# Nanobody edits against an Aurantimonadaceae aldolase

Target aldolase sequence: MSLRDRGDDFEARFAHDADLRFRVESRATKLLGLWAAGRLGRSGDPAETYAADLVRHDLGAAGSDDVVDKVTADLAGQASREEVVRQLGAARLEAERQIRAQ

Starting nanobody sequence: QVQLVESGGGLVQAGGSLRLSCAASGFNFDNLIIAWYRQAPGKEREWVAAIASRDGSTRYADSVKGRFTISRDNAKNTVYLQMNSLKPEDTAVYYCNVRDLRSSPGFKEYWGQGTQVTVSA

This is the structural model for those sequences.
């Protein structure tokens, strides 16, 4: 299964529950942001600030790749775009587990 | 110490307008996503619109795009939902929801008690 296929599977799984998709997307974006902040050597408040900024960026974004592009650019070669896509996919699965366990 | 108070609901004719308010006290208002949800009788609660308090970024459900506008007034710790071109299908209890982007280990969510909106034909 390609990385694009995993992204498409996510959208299909939540196509009929906009609230669940909104909540999973937002939490996944926070998890991705915390991972990226760690790669930038940030912890504590700086890491939370980066992650919160990323969630706000995602809220206003029109396309799904906008978050991936931003994180890839911020990491400045410390991770490939493909690695960021993989990390977003993992973050989505974990976000879904966290939300369904609530 | 946190408190969400919705207001502005009421009865309105189809085609009319109504403005809901959500006063959010006790929060650090720079780090919130504030959202409106609604629940019609016998239906599941559905998300309507969201706004980031810090920069005013917004997102809308397709069913309300072009008719509803979410906005915020950070000085008053308040978020508004301007509802125009109302339809009977918009009849529901409208709830304010706050997510604190800085809460650990994930977003803490808070809910108001809701305000009734009734749109008559």

The site is mostly helical, with hydrophobic target residues Phe22, Val55 and Leu59 among charged ones, including Asp19, Arg23, Glu25, Lys30, Asp45 and Arg56. The starting binder, the first reference, meets it with its framework and the CDR2 and CDR3 loops.

Each mutant is built on and compared with the reference, the best design so far. Numbering is sequential along each chain, and residues belong to the binder unless assigned to the target. All structures and outcomes are computed predictions, not measurements.

## Lysine in place of Arg102, phenylalanine in place of Glu109

Predicted binding, given these edits, drops sharply. In the reference, these CDR3 residues form salt bridges, Arg102 with target Asp45 and Glu109 with target Arg23. Lysine keeps its position's charge while phenylalanine does not, but the mutant cannot be placed reliably, so its contacts are unknown.

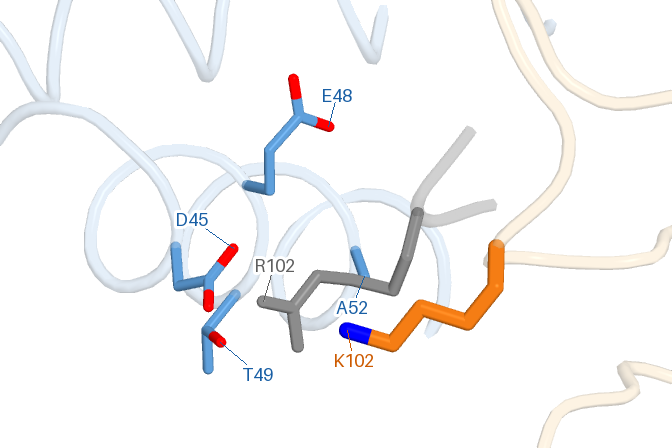
Lysine (orange) in place of Arg102 (gray), with target Asp45, Glu48 and Thr49 (blue). These views use one predicted model apiece and draw its polar contacts as dashes; a bond that most other predictions lack is treated as absent in the text.

## Histidine in place of Arg59, lysine in place of Arg99

Modelled affinity after these edits is greatly reduced. Arg59 in CDR2 pairs with target Glu25 and hydrogen-bonds to the backbone of target Asp58 and Leu59. The shorter histidine only grazes target Leu59, a plausible cause. Lys99 also loses a hydrogen bond to target Ser26.

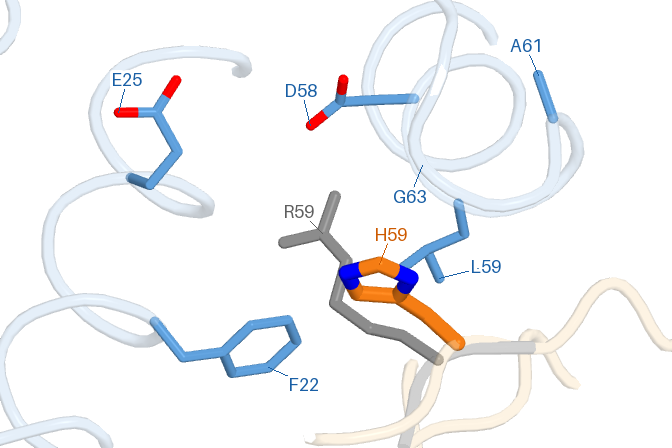
Histidine in place of Arg59, with target Glu25, Asp58 and Leu59.

## Leucine in place of Arg99, glycine in place of Pro105

One would expect this mutant to bind far more tightly, and it becomes the reference. Direct contacts do not explain why: Arg99 lies against target Phe22 and bonds to target Ser26, whereas leucine only brushes the latter, and position 105 has no steady contact either way.

Removing a charge and freeing the CDR3 backbone may let the binder settle differently. Ile33 now meets target Val55, and framework Arg45 pairs with target Asp19.

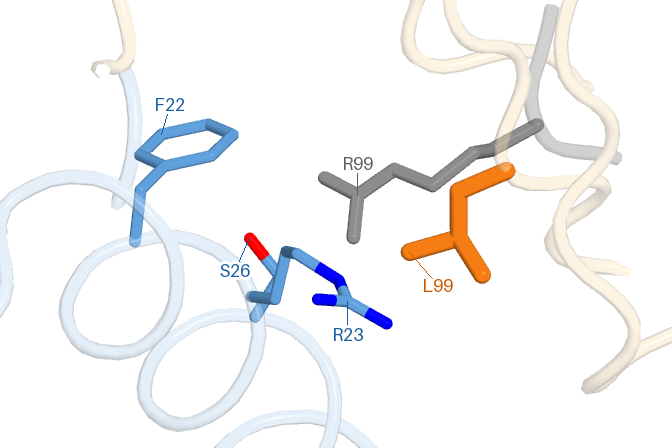
Leucine in place of Arg99, with target Phe22, Arg23 and Ser26.

## Serine in place of Ala35, leucine in place of Ala52

Computed binding falls steeply with this pair. Ala35 in CDR1 skims target Phe22, and Ala52 in CDR2 rests on target Arg56. Added polarity or bulk may fit poorly here, though no dependable model of the mutant complex emerges.

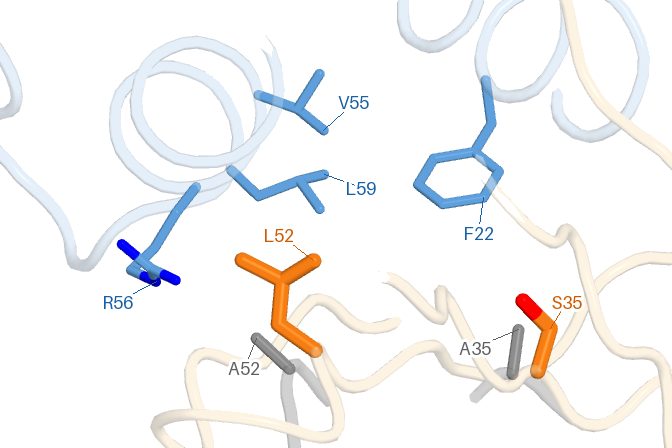
Serine in place of Ala35 and leucine in place of Ala52, with target Phe22 and Arg56.

## Valine in place of Ala35, isoleucine in place of Arg102

Predicted affinity is much reduced. Valine presses on target Phe22, while Ala50 loses its contact with that ring. Isoleucine trades the salt bridge to target Asp45 for packing against target Glu48 and Ala52, and Arg59 loses a bridge to target Asp58. Either edit could be responsible.

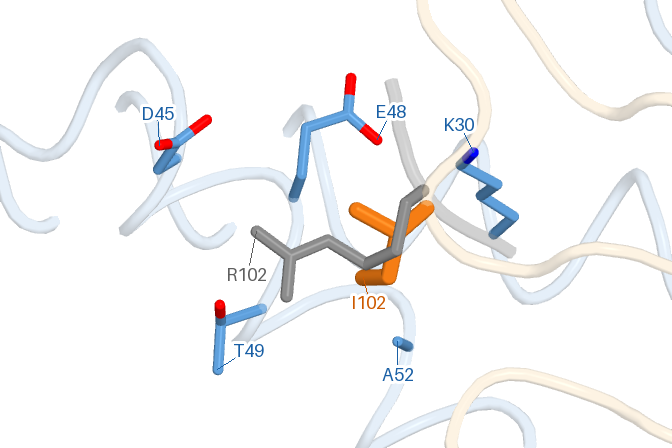
Isoleucine in place of Arg102, with target Asp45, Glu48 and Ala52.

## Tyrosine in place of Arg102, tryptophan in place of Glu109

This mutant is expected to bind far more weakly than the reference. Tyrosine lies against target Glu48 and Ala52, and tryptophan against target Phe22 and Arg23. The aromatic packing apparently cannot replace the two salt bridges it removes.

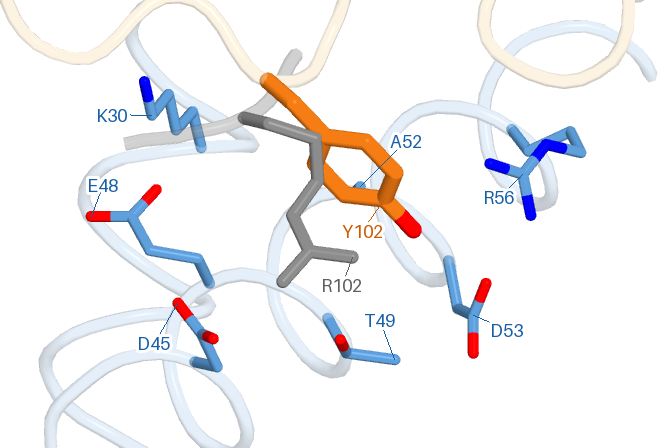
Tyrosine in place of Arg102, with target Asp45, Glu48 and Ala52.

## Aspartate in place of Ser57, isoleucine in place of Leu99

Modelled binding stays about level, and the reference stands. Before and after, position 57 only grazes target Arg56 and Leu59, and position 99 target Ser26. Such light contact may explain why side chains of similar size are tolerated.

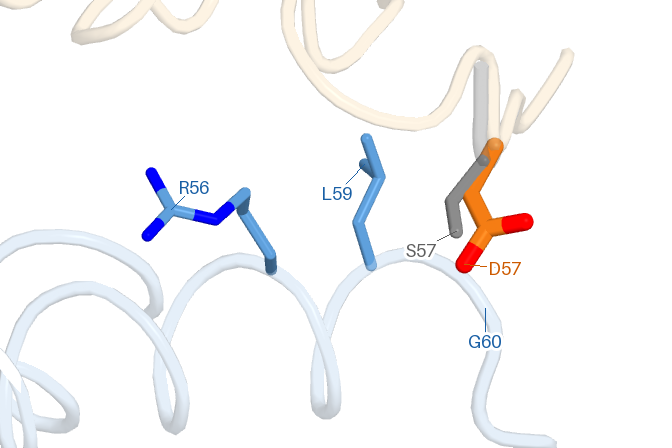
Aspartate in place of Ser57, with target Arg56, Leu59 and Gly60.

## Proline in place of Ala50, lysine in place of Arg59

Computed affinity after these CDR2 edits is far lower. Lysine keeps the charge but loses arginine's backbone hydrogen bonds and its bridges to target Glu25 and Asp58, suggesting that the branched guanidinium group matters. Proline adds contact with target Leu59 but may strain the binder's backbone.

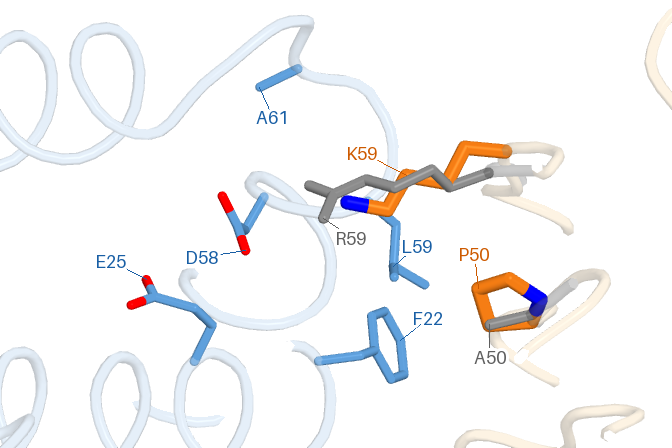
Proline in place of Ala50 and lysine in place of Arg59, with target Phe22, Glu25 and Asp58.

## Isoleucine in place of Arg54, valine in place of Phe107

One would expect much weaker binding here. Isoleucine removes a positive charge beside target Arg56, while valine shortens a side chain resting on target Arg27 and Lys30. The mutant's placement is too uncertain to reveal the cause.

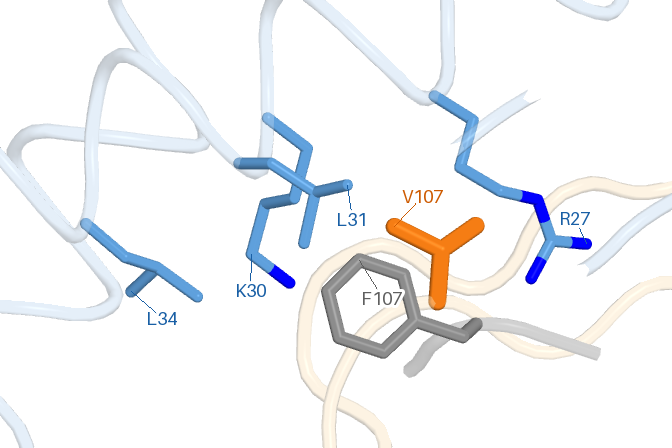
Valine in place of Phe107, with target Arg27, Lys30 and Leu31.

## Leucine in place of Ile51, leucine in place of Arg102

Predicted binding drops with these edits. Position 51 hardly reaches target Leu59 in either form. Leu102 contacts target Glu48 but cannot pair with target Asp45, the clearer interface change, although an effect of Leu51 within the binder remains possible.

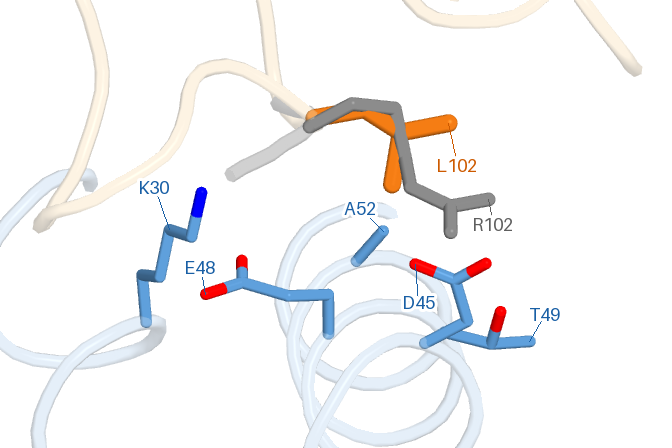
Leucine in place of Arg102, with target Asp45 and Glu48.

## Serine in place of Arg102, valine in place of Ser103

Modelled affinity is essentially unchanged, and the reference stays. Ser102 makes no lasting contact, the backbone hydrogen bond at 103 moves from target Glu48 to target Lys30, and Asn31 gains one to target Arg56. The Arg102 salt bridge thus seems either dispensable or compensated here.

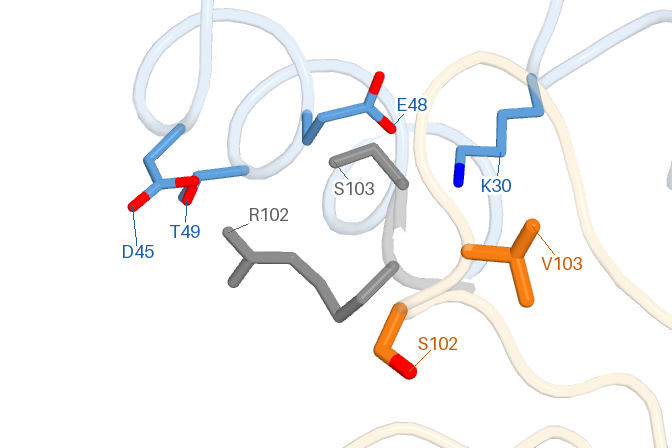
Serine in place of Arg102 and valine in place of Ser103, with target Lys30, Asp45 and Glu48.

## Tyrosine in place of Ala52, aspartate in place of Phe107

This mutant is predicted to bind much less tightly. Tyrosine spreads across target Thr49, Ala52 and Arg56, and aspartate exchanges phenylalanine's packing for a salt bridge to target Lys30. The binder also sits differently, so these contacts may come at the expense of the original fit.

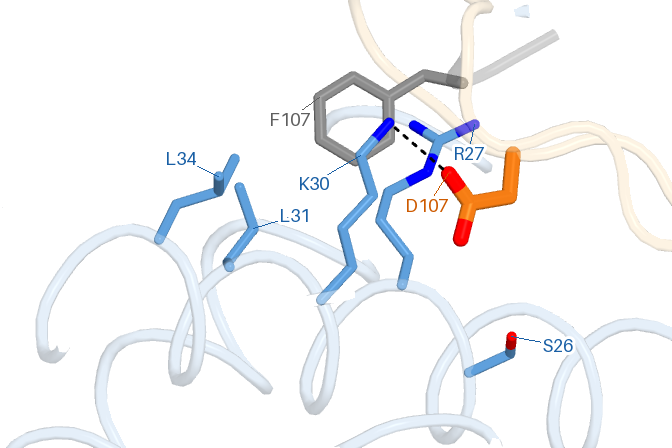
Aspartate in place of Phe107, with target Arg27 and Lys30.

## Tyrosine in place of Ser57, glutamine in place of Glu109

Computed binding drops heavily, although tyrosine adds packing against target Arg56, His57 and Gly60. Glutamine still touches target Arg23 but loses the salt bridge, along with a hydrogen bond to target Gln102. Its shape resembles glutamate's, which points to charge, though tyrosine may contribute.

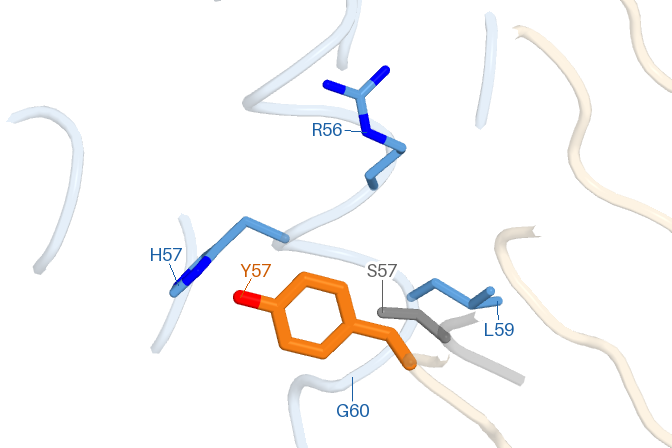
Tyrosine in place of Ser57, with target Arg56, His57 and Gly60.

## Proline in place of Ser57, methionine in place of Glu109

Expected affinity is greatly reduced. Proline meets target Leu59, and methionine lies along target Asp19 and Arg23 without glutamate's polar bonds. The lost charge pair is again a likely cost, and proline may also distort CDR2.

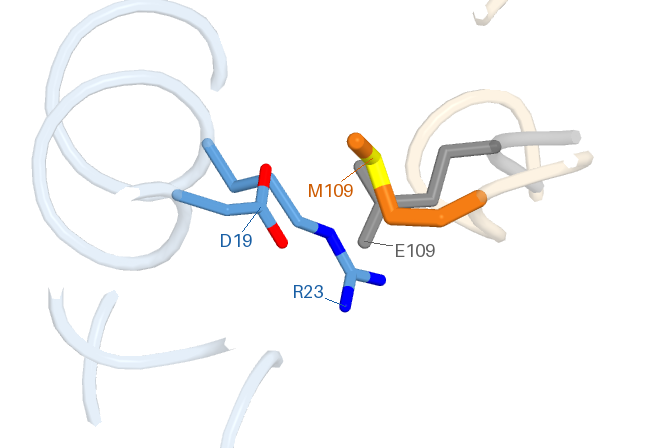
Methionine in place of Glu109, with target Asp19 and Arg23 and the old binder overlaid on the new pose.

## Proline in place of Ala50, arginine in place of Ser57

One would expect far weaker binding than the reference's. Proline keeps contact with target Phe22 and adds target Leu59, while arginine reaches target Arg56 and His57. These gains do not explain the loss, which might reflect backbone strain or charge repulsion.

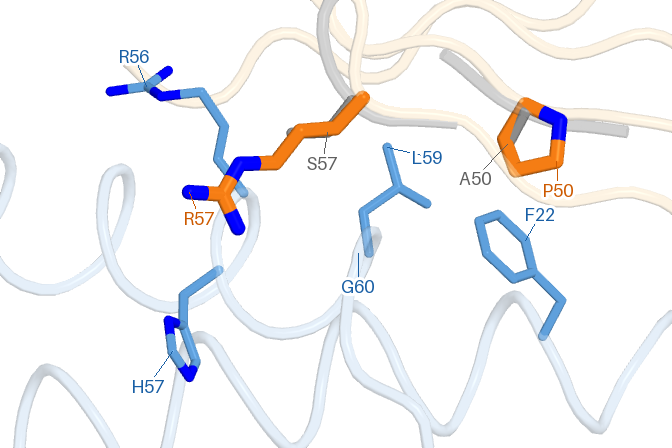
Proline in place of Ala50 and arginine in place of Ser57, with target Phe22, Arg56 and His57.

## Valine in place of Ser103, isoleucine in place of Phe107

Predicted binding rises, and this mutant becomes the reference. Isoleucine preserves phenylalanine's contacts with target Arg27 and Lys30 and adds target Ser26. The backbone at 103 switches from target Glu48 to target Lys30, while Gly105 picks up the released partner. CDR3 may fit more closely, but neither edit is tested alone.

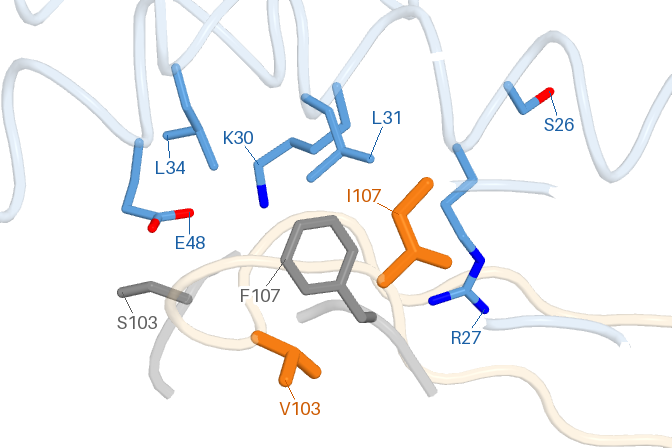
Valine in place of Ser103 and isoleucine in place of Phe107, with target Ser26, Arg27, Lys30 and Glu48.

## Aspartate in place of Arg59, arginine in place of Ile107

Modelled affinity is sharply reduced, and no reliable arrangement of the complex is found. Judging from the reference, aspartate would face acidic target Glu25 and Asp58, and arginine basic target Arg27 and Lys30, so repulsion is plausible at both positions.

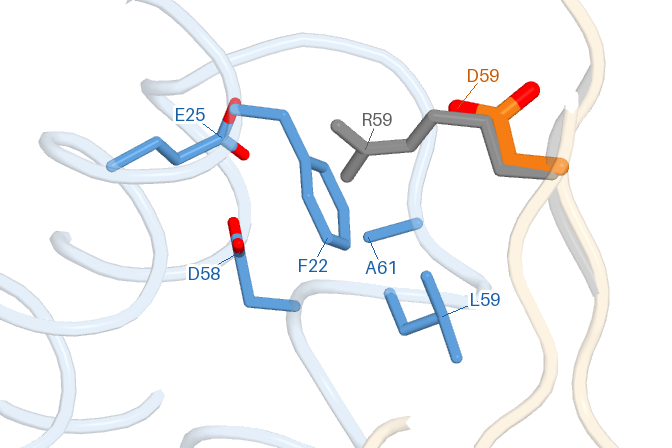
Aspartate in place of Arg59, overlaid on the earlier design's pose, with target Glu25 and Asp58.

## The final design

The best design carries leucine in place of Arg99, valine in place of Ser103, glycine in place of Pro105 and isoleucine in place of Phe107. It is predicted to bind far better than the start, with a confidently modelled interface.

Final sequence: QVQLVESGGGLVQAGGSLRLSCAASGFNFDNLIIAWYRQAPGKEREWVAAIASRDGSTRYADSVKGRFTISRDNAKNTVYLQMNSLKPEDTAVYYCNVLDLRVSGGIKEYWGQGTQVTVSA

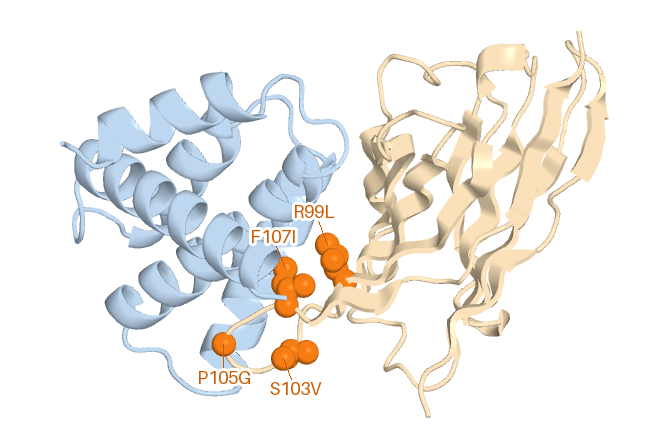
The final complex, with the target pale blue, the binder pale orange and the changed side chains as orange spheres.

## What this target wants

The predictions favor matched charges: arginine at 59 for target Glu25 and Asp58, and glutamate at 109 for target Arg23. Arginine at 102 suits target Asp45, although serine is tolerated alongside Val103. Because edits come in pairs, these preferences are inferences.

They also favor an uncharged side chain at 99 (leucine or isoleucine) together with Gly105, and Val103 together with Ile107, in a CDR3 whose backbone bonds to target Arg27, Lys30 and Glu48. Ile33, Trp47, Ala50 and Leu101 supply hydrophobic cover for target Phe22 and Val55.

Mutants fare poorly in the predictions when they enlarge the alanines at 35, 50 or 52, replace Arg59, neutralize 109, put a charge at 107 or put a hydrophobic residue at 102. Extra packing alone is no sign of a better design.